# Antibody substitutions against plasmid stabilisation protein

The target is plasmid stabilisation protein: MTYEVIITPEAEQQIINLHRYITEKAGNVIADNYANALLDYLDGFSTFPHRGNKRDDIRQGMRVTHFRHRTIIAFAVDSRKVFIVGIYHGGQSYETDFL

The starting antibody Fv, with its heavy and light chains each numbered sequentially: VH: QVQLVQSGAEVKKPGSSVKVSCKASGGNFSKGEMSWVRQAPGQGLEYLGYIRPFVGATRYNQKFKGRVTITADKSTSTAYMELSSLRSEDTAVYYCARLPDSEIGGDNDSYWGQGTMVTVSS VL: DVVMTQSPLSLPVTLGQPASISCRSSQSLQKGDGINYLYWFQQRPGQSPRRLIYKASNRDSGVPDRFSGSGSGTDFTLKISRVEAEDVGVYYCMQGVQQPLTFGQGTKLEIK

Co-folded model of the target and the binder:
């Protein structure tokens, strides 16, 4: 039914860093719009948590999906909770964070 | 129980600035949007903009064209609205509020502060 | 901006009688999910606004069942089946479909 979406401290900082990065590249308006859209997308996991691809090969229970092609969301679904464990942008490697 | 408690009334001169605070208790301060709405005496409600405190992302009603700045301090669970270049027509009660997010279907987040009267007079 | 137009702007009502407030938007408030992002607020004299109805027809917790919302697209109605003295105040509709959020002009409900 409805899942609780939990953003880990690490993912939280990655979103903040992403907003700062976009601000520097494209200004506040574009950065705010991107961050607002990303946060809205993450809230959607509360009703549609089993999206993206399973990556049990990297970490048991881990899944990844894309937001607007350029942002990778690493997450896990457990006991009516969705843990957003990583946010990666612009081709950043996420795999080494979990090995 | 969620509560929004705002700073006290202010009297300001034209051309100055005002900064109103809104302290949240209960609930999750960082989640969703904290919005600001004003109401001139005897008039209706007028939307100023919001902040998403988690990341600091903002949106402003273009009617105010750079005169409004909305900020938040997560460590104190406090949002701020600053209005610059004040005019007599900015005299109003200013509210912080949890309004429905235009993009999210969250239905339990409608709370209003008590309001802060800002009077702009010569 | 989405323009929200309320009618009537002044609504004197006899206690115990029904009341009806219309709200029209310049654009559809229905998104692709089929949900109408229209909200009703009540502001009693000297108080902050309080949400009564969310997403066109859903009553908030603690709102008496004499309040009901209806409508779709661009035309919405708030009804009070039997007006009570505590219902005195100003009623606002608001759209939640796009920024900036916009309100109707308000409808002042008074007891005759």
């Amino acid at each position: 039914m409805t899942y609780e979406v939990i953003i880990t401290p690490e993912a939280e900082q990655q979103i903040i860093n992403l907003h700062r990065y976009i601000t520097e590249k494209a200004g506040n308006v574009i950065a705010d719009n991107y961050a607002n859209a990303l946060l809205d997308y993450l809230d959607g996991f509360s009703t549609f948590p089993h999206r993206g691809n399973k990556r049990d090969d990297i970490r048991q229970g881990m899944r990844v999906t894309h937001f607007r092609h350029r942002t990778i969301i690493a997450f896990a679904v457990d006991s009516r909770k969705v843990f957003i464990v990583g946010i990666y942008h612009g081709g950043q490697s996420y795999e080494t964070d979990f090995l | 129980q969620v509560q929004l408690v705002q700073s006290g009334a202010e009297v300001k001169k034209p051309g100055s600035s005002v900064k109103v605070s809104c302290k949240a208790s209960g609930g999750n301060f960082s989640k969703g949007e904290m919005s600001w709405v004003r109401q001139a005496p005897g008039q209706g409600l007028e939307y100023l903009g919001y902040i998403r405190p988690f990341v600091g992302a903002t949106r402003y009603n273009q009617k105010f064209k750079g005169r409004v700045t909305i900020t938040a301090d997560k460590s104190t669970s406090t949002a701020y609205m600053e209005l610059s270049s004040l005019r007599s027509e900015d005299t109003a009660v200013y509210y912080c509020a949890r309004l429905p997010d235009s993009e999210i279907g969250g239905d339990n987040d409608s709370y209003w502060g008590q309001g802060t009267m800002v009077t702009v007079s010569s | 901006d989405v323009v929200m137009t309320q009618s009537p702007l002044s609504l004197p009502v006899t206690l115990g009688q029904p009341a009806s407030i219309s709200c029209r938007s310049s654009q559809s408030l229905q998104k692709g999910d089929g949900i109408n992002y229209l909200y009703w607020f009540q502001q009693r004299p000297g108080q902050s606004p309080r949400r009564l109805i969310y997403k066109a027809s859903n009553r908030d917790s603690g709102v008496p069942d004499r309040f009901s919302g209806s409508g779709s697209g661009t035309d919405f109605t708030l009804k009070i089946s039997r007006v009570e003295a505590e219902d005195v105040g100003v009623y606002y509709c608001m759209q939640g479909v796009q920024q900036p959020l916009t309100f109707g002009q308000g409808t002042k409900l008074e007891i005759k």

Every structure here, and every gain, loss or tie in binding, is computed rather than measured.

## Trial 1

Would the heavy Val55→Ile variant bind the target more weakly than the starting design, or more strongly?

More strongly, the prediction says, so it becomes the working design. In CDR-H2, valine rests against target Ile15, Ile16 and His19, a largely hydrophobic stretch of helix. The larger isoleucine keeps target Ile15 and Ile16 but leaves His19.

The pose also shifts. Heavy Arg59 gains a salt bridge to target Asp40 and heavy Thr58 a backbone hydrogen bond to target Asn36, although heavy Glu33 comes near the like charge of Asp40. The benefit may owe more to this repositioning than to local packing.

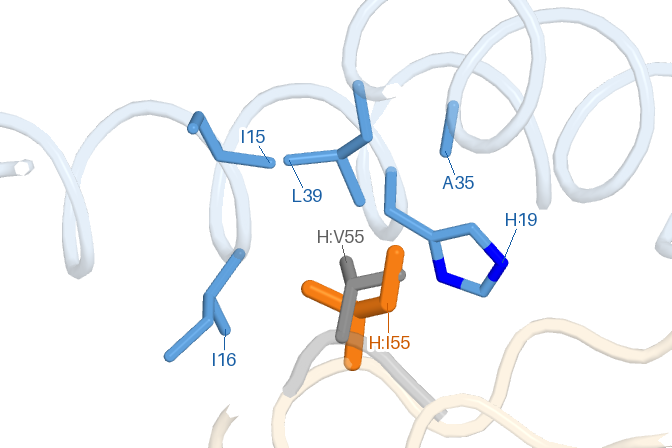
Heavy Val55→Ile, with the old side chain gray, the new one orange, and target residues including Ile15, Ile16 and His19 blue. Here and below, any dashes link polar atoms that lie close in one sampled model; the text goes by what most predictions agree on, which may be fewer bonds.

## Trial 2

Do heavy Arg52→Tyr and Ile104→Leu together raise, lower or preserve binding?

They lower predicted binding sharply and are dropped. In the working design, heavy Arg52 in CDR-H2 hydrogen-bonds to target Asn36, leans on Leu39 and forms a salt bridge with Asp40. Heavy Ile104 in CDR-H3 lies against target Val5, Ile7, Leu39 and Asp43.

The variant cannot be placed reliably on the target, so its contacts are unknown. Losing the positive charge beside target Asp40 is a plausible cause, though this trial cannot separate the substitutions.

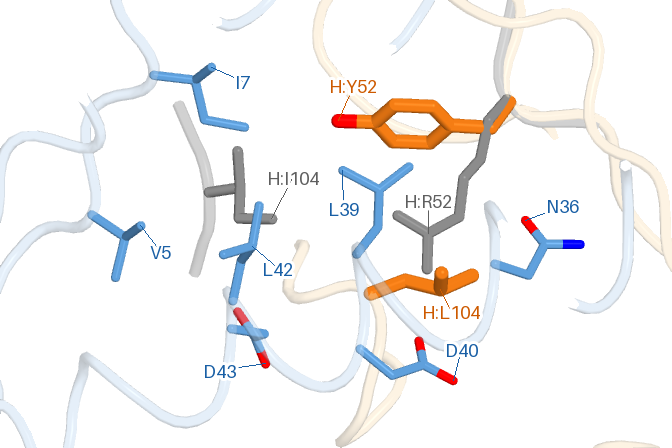
Heavy Arg52→Tyr and Ile104→Leu, overlaid on the earlier pose near target Val5, Ile7, Asn36 and Asp40.

## Trial 3

Could you check whether heavy Ile104→Arg gives the target a stronger partner than the working design?

No, it is predicted to give a far weaker one, and isoleucine stays. Isoleucine meets a hydrophobic patch where target strand residues Val5 and Ile7 adjoin helical Leu39, and it makes a backbone hydrogen bond to target Asp43. No dependable pose emerges with arginine. Its long, charged side chain probably suits this patch poorly, since burying a charge among nonpolar groups is costly.

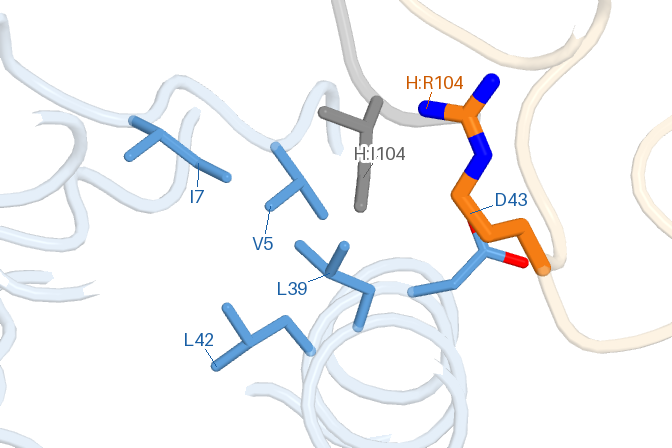
Heavy Ile104→Arg, overlaid on the earlier pose near target Val5, Ile7, Leu39 and Asp43.

## Trial 4

Would heavy Gly105→Ser make binding weaker or stronger?

Probably neither: the predictions are roughly equal, and the working design is unchanged. This CDR-H3 glycine pairs with target Val5 through a backbone-to-backbone hydrogen bond. Serine holds no steady contact here, but heavy Glu103 now reaches target Thr2 and heavy Ile104 reaches target Leu42. These gains may offset the lost bond.

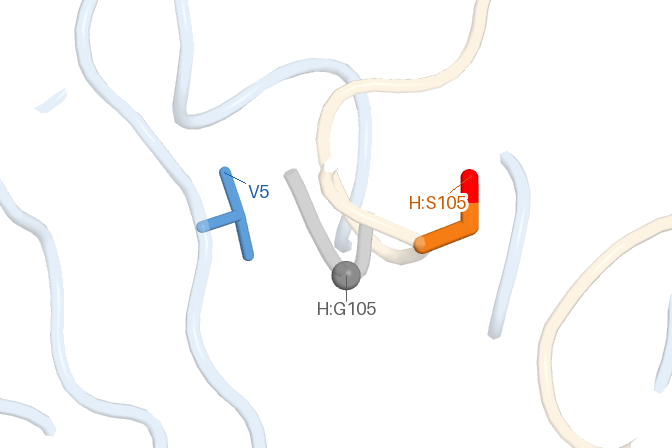
Heavy Gly105→Ser beside target Val5.

## Trial 5

Is binding raised, lowered or preserved by heavy Phe54→Met with Asp101→Asn?

It is about preserved in the prediction, and neither is carried forward. Heavy Phe54 in CDR-H2 covers target Ile15, Ile16 and Leu39. Methionine keeps these and adds Glu12, suggesting that a flexible hydrophobic chain can stand in for the ring. Heavy Asp101 in CDR-H3 only grazes target Asp43, and asparagine finds no lasting partner.

As the pose shifts, heavy Ser30, Lys31 and Ile55 pick up target Glu12, Ile7 and His19, respectively. Meanwhile heavy Tyr50, Ile55 and Thr58 lose interactions with target Asn36, Ile16 and Asp32, in what seems an even trade.

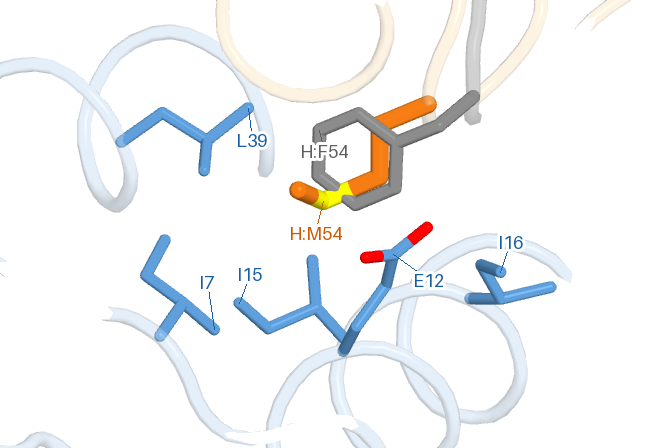
Heavy Phe54→Met among target Ile7, Glu12, Ile15, Ile16 and Leu39.

## Trial 6

Does heavy Gly56→Ala with Ile104→Phe give the target a stronger partner?

No, a much weaker one is predicted, and the pair is discarded. Heavy Gly56 in CDR-H2 just brushes target Asp32, while heavy Ile104 occupies the hydrophobic patch. The variant's placement is too uncertain to show new contacts. A rigid ring may fit the patch badly, or alanine may restrict a loop shape that glycine allows.

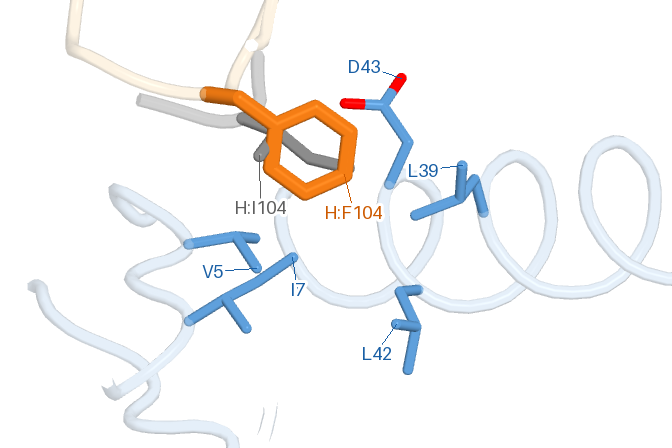
Heavy Ile104→Phe with target Val5, Ile7, Leu39, Leu42 and Asp43.

## Trial 7

Would a variant with heavy Arg59→Gln and Ile104→Tyr bind more weakly or more strongly?

Far more weakly, by the computed estimate, so the working design stands. Heavy Arg59 in CDR-H2 lies along target Asn36 and forms a salt bridge with Asp40, which neutral glutamine cannot reproduce. Tyrosine brings a bulky ring and a hydroxyl where isoleucine meets target Val5, Ile7 and Leu39. Either could hurt, and there is no trustworthy pose to consult.

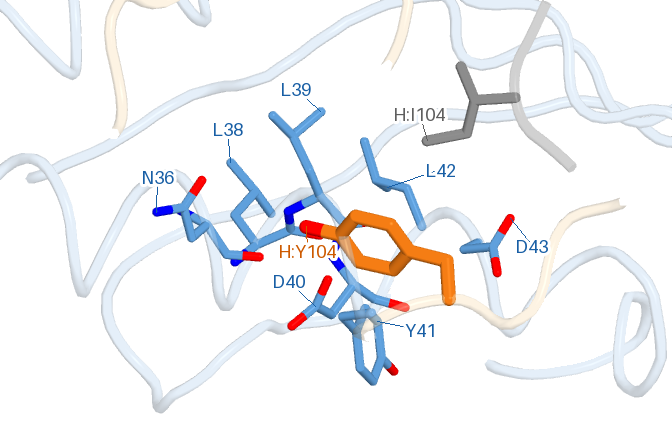
Heavy Ile104→Tyr, overlaid on the earlier pose near target Leu39, Asp40, Leu42 and Asp43.

## Trial 8

Do heavy Arg52→Glu, Phe54→Trp and Ala57→Lys raise, lower or preserve binding?

They greatly lower predicted binding, and none is kept. All lie in CDR-H2, where heavy Arg52 pairs with target Asp40, heavy Phe54 covers target Ile15, Ile16 and Leu39, and heavy Ala57 sits against target Asp32.

The variant settles into no convincing pose. Glutamate would plausibly repel target Asp40, and the larger tryptophan and lysine might crowd their sites, but the blame cannot be divided.

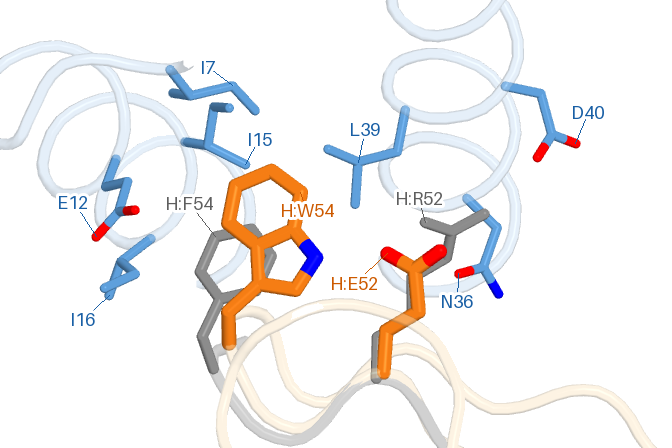
Heavy Arg52→Glu and Phe54→Trp, overlaid on the earlier pose near target Ile15, Ile16, Asn36 and Asp40.

## Trial 9

Can you tell whether heavy Gly106→Thr with light Asp33→Leu makes a stronger partner for the target?

It makes a far weaker one in the prediction, and both are set aside. Heavy Gly106 in CDR-H3 skims target Glu4, and light Asp33 in CDR-L1 rests on target Phe48. Where their replacements sit is unresolved. Branched threonine might strain the heavy loop, or leucine might disturb the light one, but these modest contacts do not explain so large a loss.

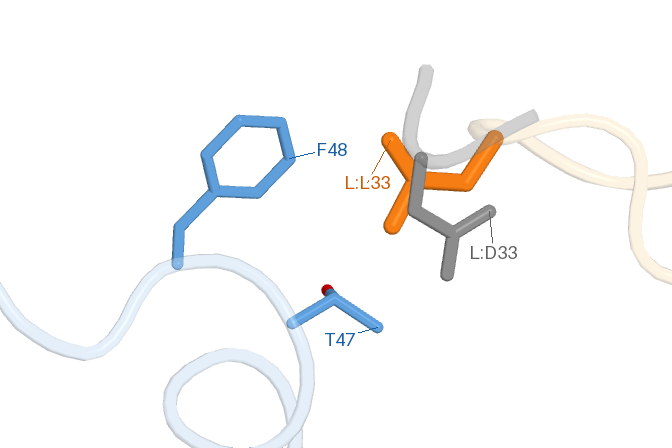
Light Asp33→Leu beside target Thr47 and Phe48.

## Trial 10

Would light Gly32→Ser weaken or strengthen binding?

Most likely neither, as predicted binding is about level, and glycine stays. This CDR-L1 residue makes only glancing contact with target Phe48, and serine makes none that persists. A small change at the edge of the interface apparently has little to disturb.

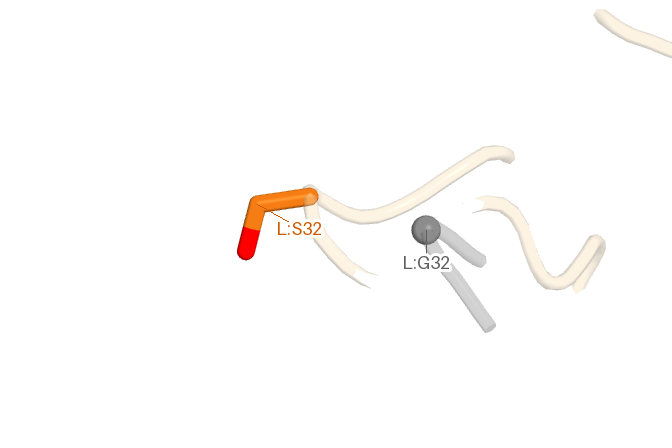
Light Gly32→Ser, with no target residue close enough to be drawn.

## Trial 11

Taken together, do heavy Pro53→Leu, Ile55→Val and Glu103→Tyr raise, lower or preserve binding?

They raise predicted binding, and all enter the working design. Heavy position 53 in CDR-H2 has no stable target contact before or after. Restoring heavy Val55 recovers target His19 while keeping Ile15 and Ile16.

In CDR-H3, heavy Tyr103 retains glutamate's contact with target Ser46 and its backbone hydrogen bond to Asp43. It adds packing against target Thr2 and a backbone-to-backbone bond with Val5. Heavy Glu33 also no longer sits close to target Asp40. Better pairing with the strand and less repulsion could both help, though no single substitution can take the credit.

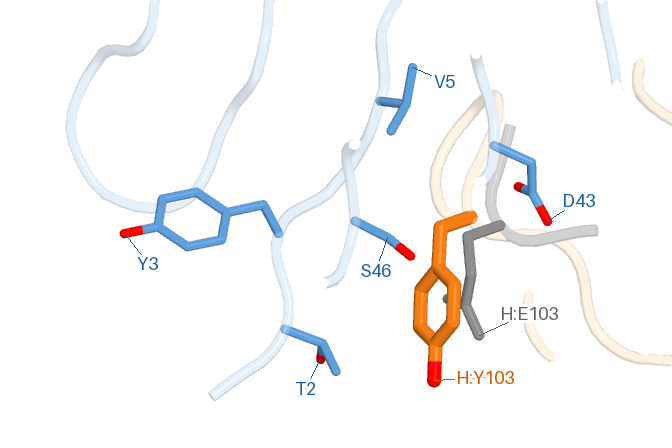
Heavy Glu103→Tyr with target Thr2, Tyr3, Val5, Asp43 and Ser46.

## Trial 12

Does the target get a stronger partner from heavy Ala57→Thr with Ile104→Phe?

No, the expected partner is far weaker, and neither substitution is retained. In the working design, heavy Ala57 touches target Asp32, and heavy Ile104 nestles against target Val5, Ile7 and Asp43. The variant has no reliable bound arrangement. Phenylalanine at heavy 104 again accompanies a large loss, which strengthens the suspicion that a ring does not fit, although threonine may contribute.

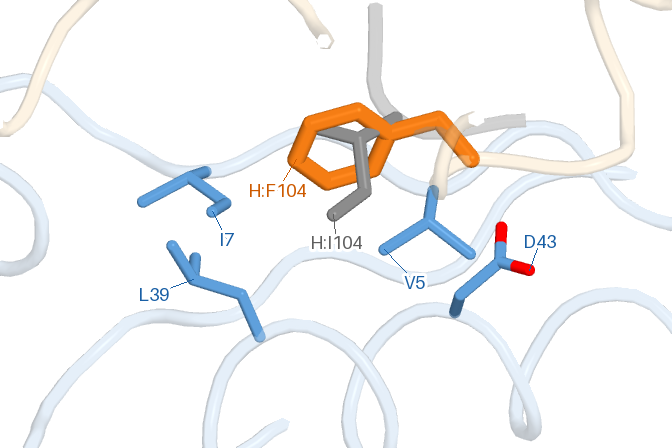
Heavy Ile104→Phe near target Val5, Ile7, Leu39 and Asp43.

## Trial 13

Made in the current working design, would light Gly32→Ser give weaker or stronger binding?

Probably neither, since the estimates are again similar, and serine is not adopted. This time glycine has no steady contact, while serine faintly touches target Phe48. That contact comes and goes without much effect, suggesting that it contributes little.

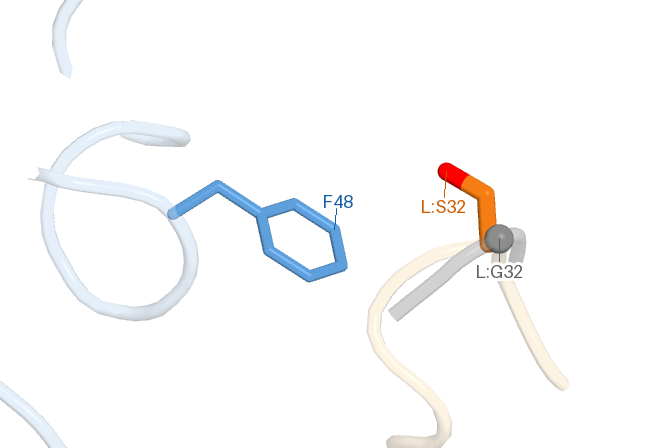
Light Gly32→Ser beside target Phe48.

## Trial 14

Does heavy Tyr103→Arg raise, lower or preserve binding?

It roughly preserves modelled binding, and the working design keeps tyrosine. Arginine gives up the packing against target Thr2 and the backbone hydrogen bond to Asp43. It keeps the backbone pairing with target Val5 and the packing against Ser46, to which it adds a hydrogen bond. Such different side chains may tie because the pairing with the strand is made by the main chain.

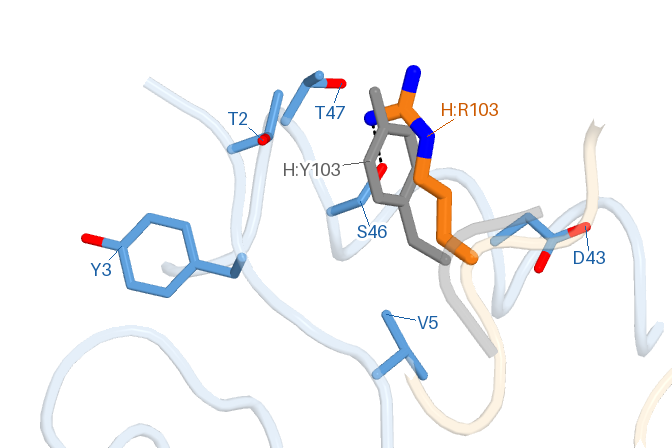
Heavy Tyr103→Arg with target residues including Thr2, Val5, Asp43 and Ser46.

## Trial 15

Could you check whether heavy Ile104→Leu alone gives the target a stronger partner?

No, an equivalent one is predicted, so isoleucine remains. Leucine keeps the contacts with target Val5, Ile7 and Asp43, including the backbone hydrogen bond, and also reaches Leu39 and Leu42 without evident benefit. The patch seems to accept either aliphatic side chain of this size. That points to heavy Arg52→Tyr as the likelier cause of the loss in trial 2, although the working design has since changed.

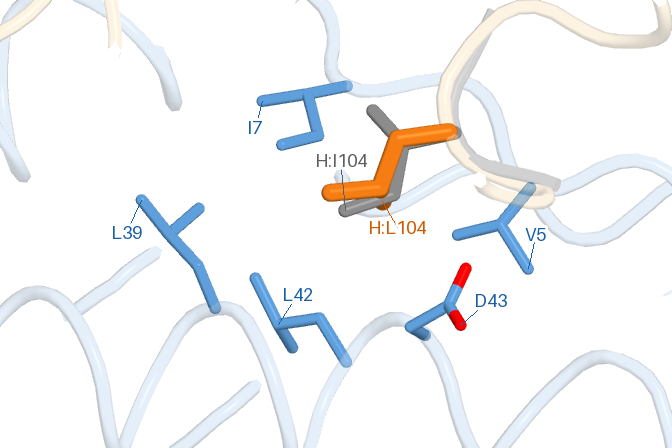
Heavy Ile104→Leu among target Val5, Ile7, Leu39, Leu42 and Asp43.

## Trial 16

Would heavy Tyr103→Asn with Gly105→Ser bind more weakly than the working design, or more strongly?

More strongly, according to the prediction, and both are kept. Asparagine loses target Thr2 but holds the backbone bonds to Val5 and Asp43, and it hydrogen-bonds to Ser46 as well as resting against it. Heavy Ser105 keeps glycine's backbone pairing with target Val5, unlike in trial 4.

A short polar side chain may suit the hydroxyl of target Ser46 while leaving the backbone bonds intact. Serine could also steady the loop, so the gain belongs to the pair.

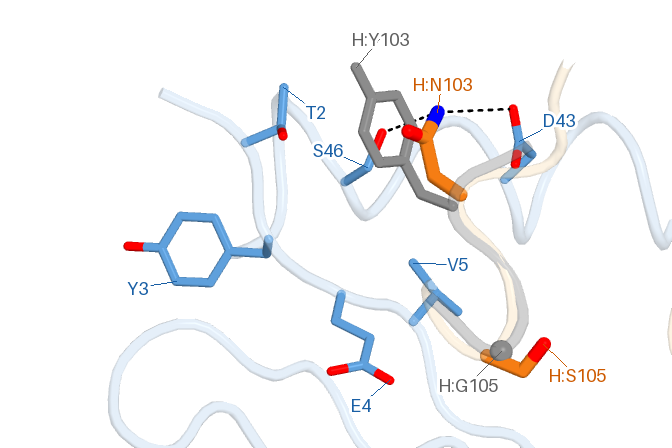
Heavy Tyr103→Asn and Gly105→Ser with target residues including Thr2, Val5, Asp43 and Ser46.

## What this target wants from a binder

The best design overall comes from trial 16: VH: QVQLVQSGAEVKKPGSSVKVSCKASGGNFSKGEMSWVRQAPGQGLEYLGYIRLFVGATRYNQKFKGRVTITADKSTSTAYMELSSLRSEDTAVYYCARLPDSNISGDNDSYWGQGTMVTVSS VL: DVVMTQSPLSLPVTLGQPASISCRSSQSLQKGDGINYLYWFQQRPGQSPRRLIYKASNRDSGVPDRFSGSGSGTDFTLKISRVEAEDVGVYYCMQGVQQPLTFGQGTKLEIK

It differs from the start by heavy Pro53→Leu, Glu103→Asn and Gly105→Ser. It is predicted to bind far better than the starting design, with moderate confidence in the modelled interface.

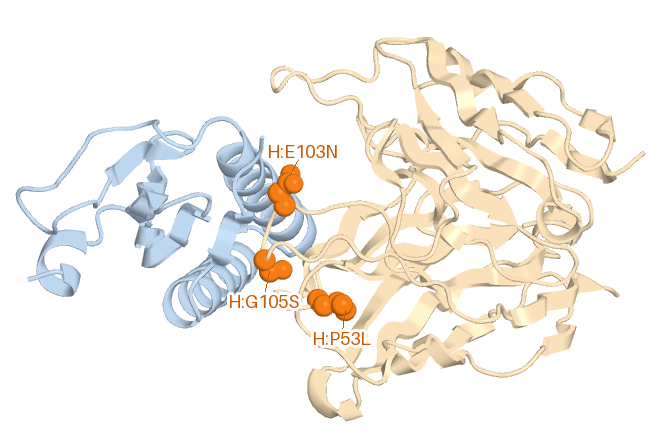
The final complex, with the target pale blue, the binder pale orange and side chains that differ from the start as orange spheres.

The predictions favor an interface carried mainly by the heavy chain, with CDR-H2 facing the target's helices. Positive charges at heavy 52 and 59 pair with target Asp40 and also engage Asn36. Hydrophobic residues at heavy 54 (phenylalanine or methionine) and 55 (valine or isoleucine) cover the surface around target Ile15, while small heavy Ala57 and hydrogen-bonding Thr58 meet target Asp32. Elsewhere, heavy Lys31 forms a salt bridge with target Glu12, and light Asp33 touches target Thr47.

In CDR-H3, they favor backbone pairing of heavy 103 and 105 with target Val5, best of all with asparagine and serine together. Between them, heavy 104 does best as isoleucine or leucine against target Val5 and Ile7.

The clearest thing to avoid is arginine at heavy 104. The predictions also disfavor aromatic rings there, replacing heavy Arg52 or Arg59, and combining heavy Thr106 with light Leu33, though these warnings all come from substitutions made together.